# Nanobody design against Immunity protein 50 of polymorphic toxin system

Target sequence: MSWAVYAMRGPGGIRRLDDVPVDYEPPSVGTATEVVAAVREVVPDVDTSKPSWLALRSADFDVEMTIGKGVEVHDITFYLNDGPRSIPIVMEISRKLGVTPYDTESGNFLTEESRPPVPPPMEPDEIKMNKPKWWKFGRK

Starting nanobody binder, numbered sequentially: QLQLVESGGGLVQAGGSLRLSCTASGSYYKMGWFRQGPGKEREFVAYIFWNGRVPYYADSVKGRFTISRDNAKNTLYLQMNSLKSEDTAVYYCAAILKAGSPYAVWGKGTRVTVSS

Predicted complex (target, then binder):
Amino acid sequence: MSWAVYAMRGPGGIRRLDDVPVDYEPPSVGTATEVVAAVREVVPDVDTSKPSWLALRSADFDVEMTIGKGVEVHDITFYLNDGPRSIPIVMEISRKLGVTPYDTESGNFLTEESRPPVPPPMEPDEIKMNKPKWWKFGRK
Amino acid sequence: QLQLVESGGGLVQAGGSLRLSCTASGSYYKMGWFRQGPGKEREFVAYIFWNGRVPYYADSVKGRFTISRDNAKNTLYLQMNSLKSEDTAVYYCAAILKAGSPYAVWGKGTRVTVSS
């Protein structure tokens, strides 16, 4: 499972992603064409063969990003396939686009010290669970 | 305390479609679907964030399943198309309430059986 980083403009004064209001509508970053052009200035060989999808691959990084299907881009999701090695390119692209990247696992701003999740983040745990009767079958 | 209620499971022929629903009683950070087939470990299916964004899919369901959200109803959907016998499982809705939490809240599950 790739490490997801979510990037958008604003909101000001909010440091954690899970504090962003549910009804917040991020301002446009630009058109899809403008966003692709900006990414290409940073990564000239960006793969744009799949609609709404950009692949950035080199010896130094391995990132896939989505910009949505609309004419205007309001947010961007980066999928980091090469762990922390891809952080610098994600931060560079974010600066160029004027967006703030958030680590979706911690909820914090992405930094050079950010790290990908270690085991899947949605694993079942010891907190309150509604277990069906057959769930106990075979788990002795 | 967050409550998750799944519905929409049933028996369907291979190649058919089914839509699962999960209604949440409160706020969450991200929410998604897991499944457990007979004699198998529970596996990730799909998740989405509280704002309806950042959908993510397991490779085994990409192109066939679509996760979505109705904000007004606080309800998560899983549209399952082109169903295969391998999709037979109990499907669980799960939610993480805050970023960085290692814990999830789980629903009771809804059974999906895909017949050949």

Every structure and binding effect described here is computed, not measured.

## The surface around target D18 and E105

Let's talk about Y29->F/G100->R in the starting binder. The pair is predicted to hurt binding. Binder Y29 lies against target L17 and D18 and hydrogen-bonds to the target's T104 backbone, while binder G100 pairs backbone to backbone with target E105. The mutant cannot be placed reliably, perhaps because of the missing hydroxyl or arginine's bulk. The start remains the working design.

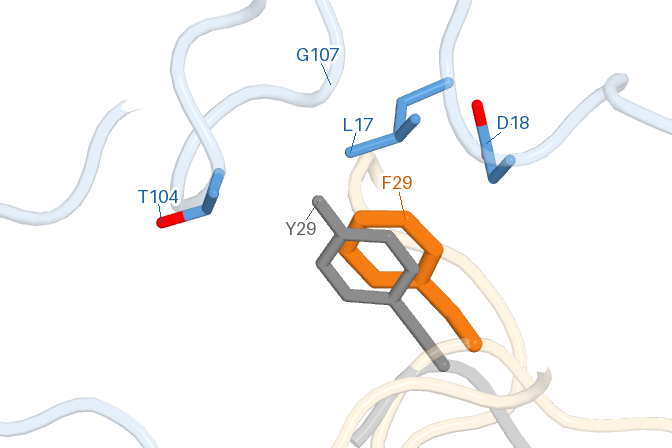
Y29->F, with the old side chain gray, the new one orange, and target L17, D18, T104 and G107 blue. The close-ups each come from a single predicted structure, whose polar contacts are dashed; some don't hold up in repeat predictions, and the text doesn't count them.

Engineered into the working design, Y103->F roughly preserves predicted binding. The binder shifts, but neither ring makes a lasting contact with the target. Tyrosine stays.

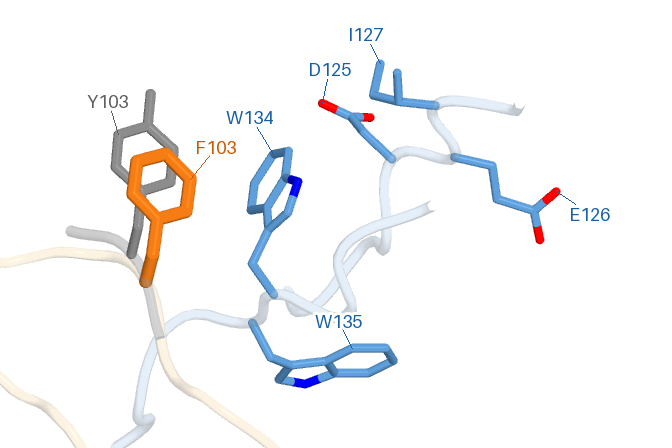
Y103->F with target D125, E126, I127, W134 and W135.

The modelled complex bearing K30->L/Y103->N is likely looser than with the working design. Leucine cannot replace the salt bridge from binder K30 to target E105, whereas binder Y103 has no stable contact to lose. The charge is the natural suspect, but the substitutions come together and the mutant's placement is uncertain. Neither is kept.

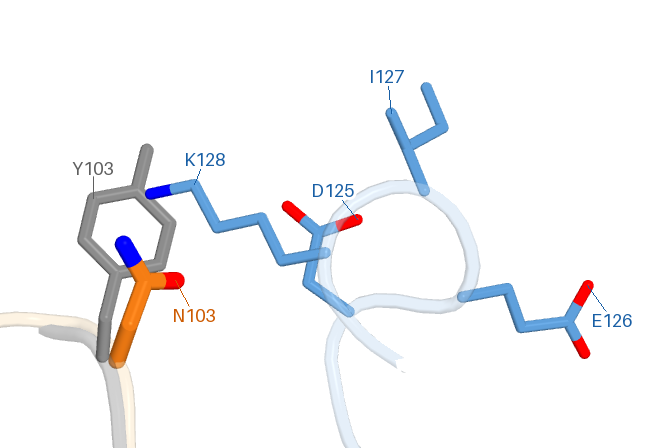
Y103->N with target D125, E126, I127 and K128.

Next comes Y56->D/A99->G, which is expected to hurt binding. Binder Y56 rests on target M1 and Y79 and hydrogen-bonds to the target's S2 backbone. Binder A99 meets target D18 through packing and a backbone hydrogen bond. Removing a ring and a methyl may weaken both patches, though no dependable model shows this. The pair is dropped.

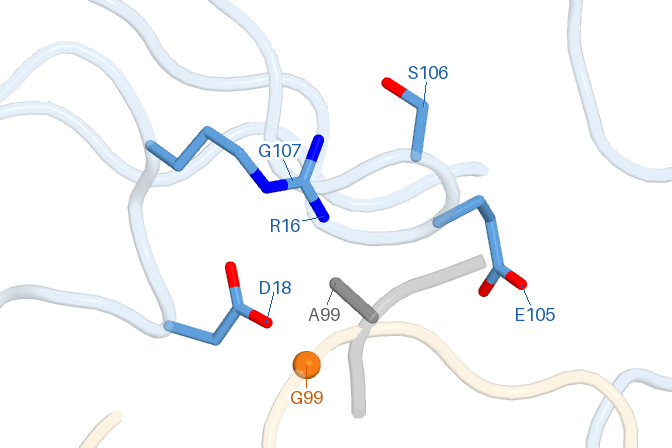
A99->G, overlaid on the earlier design's pose, with target R16, D18 and E105.

Introduced into the working design, K30->Y/G100->R loosens predicted binding. Both original residues hold target E105, one by charge and one by backbone, and the mutant finds no clear binding position. Either substitution could be responsible, and both are discarded.

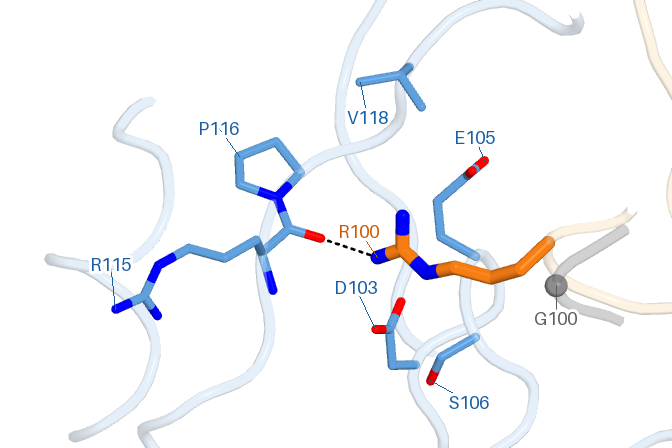
G100->R with target D103, E105, S106 and R115.

The computed complex bearing K98->R/Y103->W is likely tighter than with the working design. Binder K98 only grazes target D18, but R98 forms salt bridges with target D18 and D19, despite the target's positive R16 nearby. Binder W103 brushes target P121, and the binder shifts, with its Y56 leaving target Y79. Arginine's broad charged group plausibly suits the two acids, though its share is not isolated. This mutant becomes the working design.

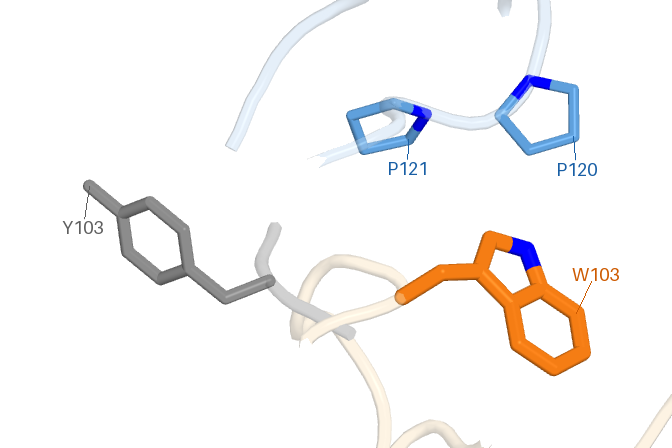
Y103->W, with the old binder overlaid on the new pose, and target P120 and P121.

## The strand surface around target Y6

Consider R53->W, which is predicted to hurt binding. Binder R53 lies along target Y6 and D75 and forms a salt bridge with the latter. Tryptophan is bulkier and uncharged, which may be why the mutant has no convincing fit. Arginine stays.

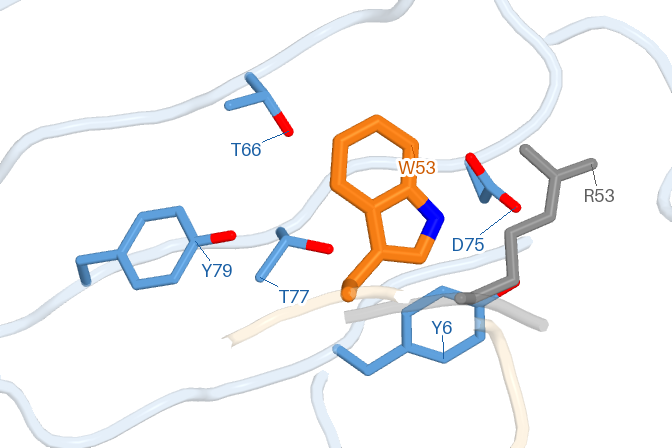
R53->W with target Y6, D75, T77 and Y79.

Built into the working design, N51->V loosens modelled binding. Binder N51 lightly touches target Y6 and V22, and valine settles against that Y6. The binder moves, however: its V54 leaves target Y6 and its P55 loses a backbone hydrogen bond to target Y79, although its Y56 regains that ring. The losses appear to outweigh the gains, and asparagine is retained.

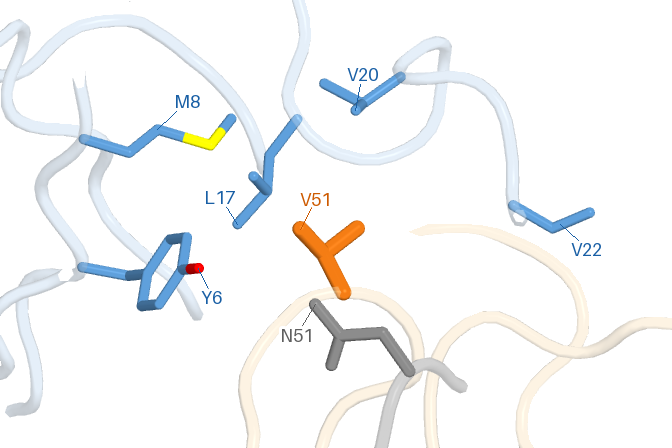
N51->V with target Y6, M8, L17, V20 and V22.

## The patch at target L17, T104 and E105

The complex bearing Y29->H is predicted to be much looser than with the working design, and its geometry is uncertain. Histidine is shorter and more polar than tyrosine, so it probably cannot both cover target L17 and D18 and reach the target's T104 backbone. It is rejected.

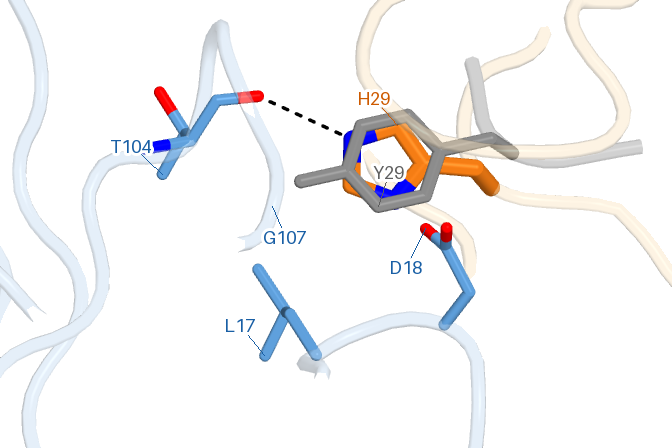
Y29->H with target L17, D18, T104 and G107.

Let's turn to K30->A. It is expected to hurt binding badly. Alanine removes the salt bridge to target E105, and the binder no longer docks consistently. As the only substitution, it points to the lysine as an anchor, and K30 stays.

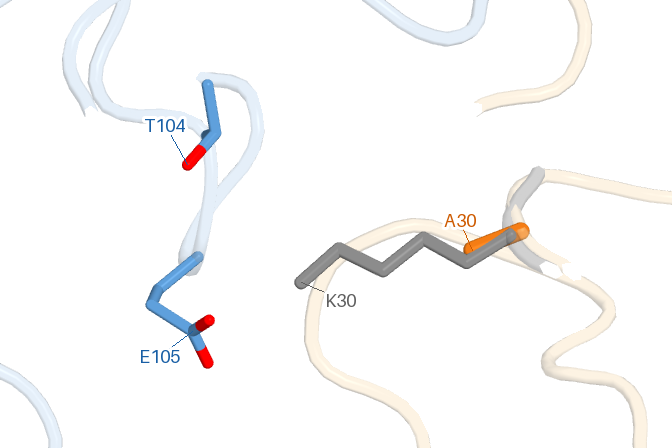
K30->A, overlaid on the earlier design's pose, with target T104 and E105.

Engineered into the working design, F49->L tightens predicted binding. Binder F49 presses against target T104, whereas leucine only skims target L17 and T104. Lighter contact does not itself explain the gain, though a smaller side chain may let the shifted binder seat better. L49 joins the working design.

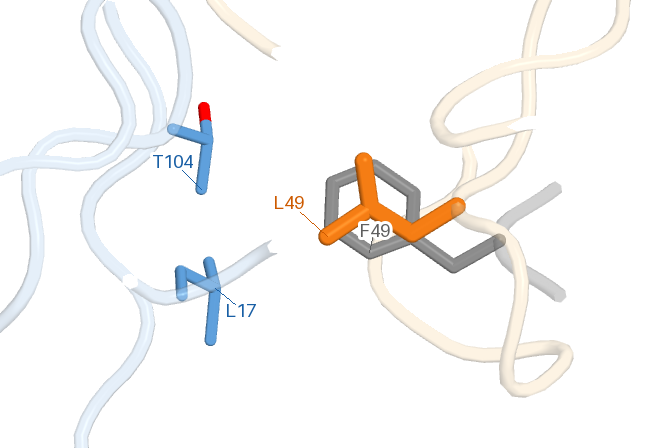
F49->L with target L17 and T104.

## The binder's long loop and the neighbouring face

The modelled complex bearing R98->L is likely looser than with the working design. The salt bridges to target D18 and D19 disappear, the binder moves, and leucine scarcely reaches D18. Pairing with these acids seems worth more than escaping the like charge of target R16. Arginine is retained.

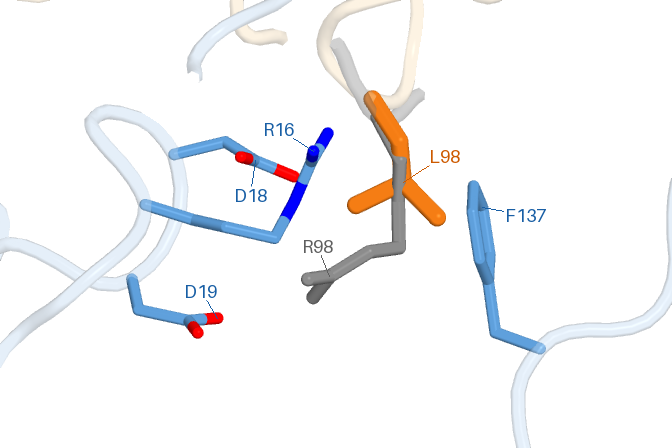
R98->L with target R16, D18, D19 and F137.

Take A104->N, which leaves predicted binding about the same. Neither side chain holds the target steadily. Binder L49 gains packing against target T104 without evident benefit, and the substitution is not carried forward.

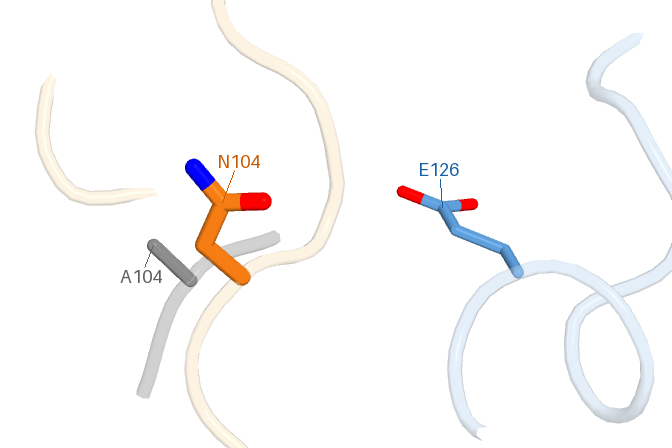
A104->N with target E126.

Added to the working design, K30->L/M31->V loosens computed binding. Leucine gives up the salt bridge to target E105, and binder position 31 has no lasting target contact before or after. The binder shifts and its L49 meets target Y6. The lost charge pair is the likeliest cause, though V31 may contribute. Both substitutions are dropped.

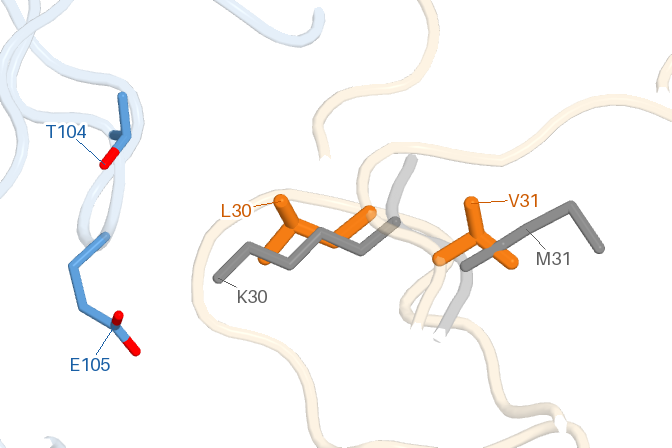
K30->L/M31->V with target T104 and E105.

The complex bearing K30->H/W50->S is expected to be far looser than with the working design. Binder W50 covers the hydrophobic L17, V20 and V22 of the target, a patch too broad for serine. Histidine, mostly neutral, is a poor stand-in for lysine opposite target E105. The mutant yields no trustworthy structure, the two effects cannot be separated, and neither substitution is kept.

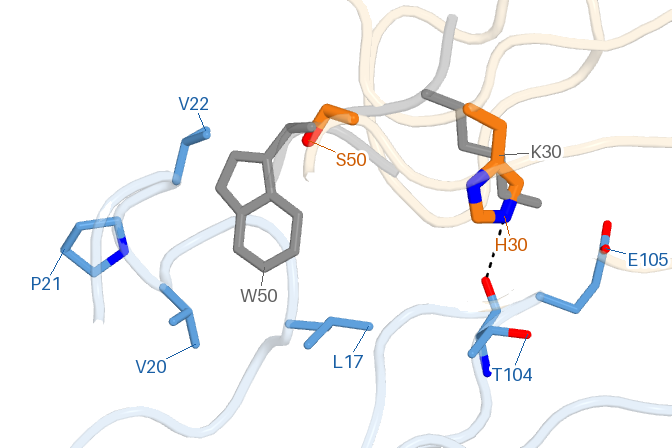
K30->H/W50->S with target L17, V20, V22 and E105.

Let's talk about W103->P. It is predicted to help binding. By now binder W103 has no persistent target contact, and proline makes none either. The binder shifts and its L49 comes against target Y6, so proline may act indirectly by shaping the loop. P103 enters the working design.

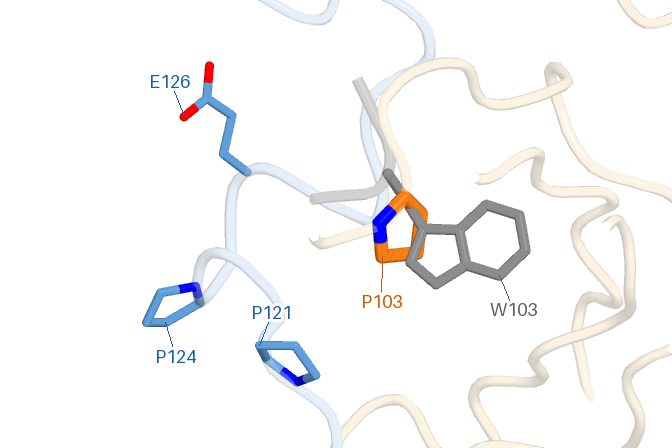
W103->P with target P121, P124 and E126.

Engineered into the working design, K30->A/P102->Y greatly loosens predicted binding. Binder Y102 rests on target W135, where proline had no stable partner, but the salt bridge to target E105 is gone and the shifted binder's L49 leaves target Y6. The new aromatic contact apparently cannot compensate, and the pair is discarded.

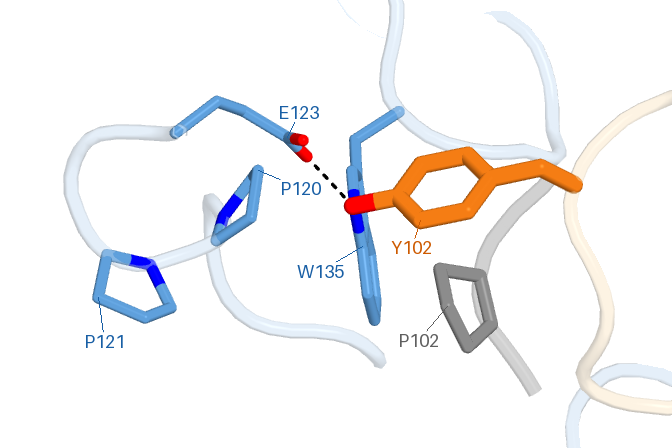
P102->Y with target P120, P121, E123 and W135.

## The whole interface

The best design carries F49->L/K98->R/Y103->P relative to the start. It is predicted to bind far better, with moderate confidence in the modelled interface.

Final sequence: QLQLVESGGGLVQAGGSLRLSCTASGSYYKMGWFRQGPGKEREFVAYILWNGRVPYYADSVKGRFTISRDNAKNTLYLQMNSLKSEDTAVYYCAAILRAGSPPAVWGKGTRVTVSS

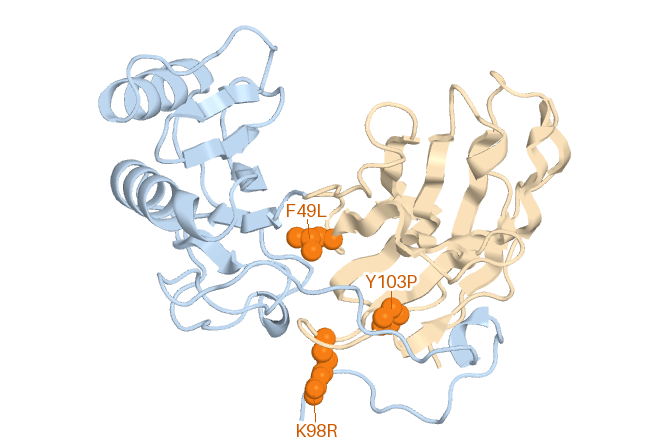
The final complex, with the target pale blue, the binder pale orange and the side chains that differ from the start as orange spheres.

The predictions favor positive binder side chains opposite the target's acids: K30 at target E105 and R53 at target D75. They also favor arginine over leucine at binder position 98, although its earlier salt bridges to target D18 and D19 are not among the final contacts.

Binder Y29 supplies a ring for target L17 and D18 and a hydrogen bond to the target's T104 backbone. A large hydrophobic residue appears to suit position 50, over target L17, V20 and V22, though W50 is never changed alone. Binder L49, N51, R53 and V54 surround target Y6, with leucine preferred to phenylalanine at 49 and hydrogen-bonding asparagine to valine at 51. Hydrogen bonds involving backbone link binder P55, Y56, A99 and G100 to the target, binder W106 rests on target I127, and proline is favored at binder position 103 without steady contact.

The predictions argue most strongly against removing the binder's K30 charge or replacing its Y29 with histidine. More generally, they disfavor trading an established salt bridge or hydrogen bond for added hydrophobic surface.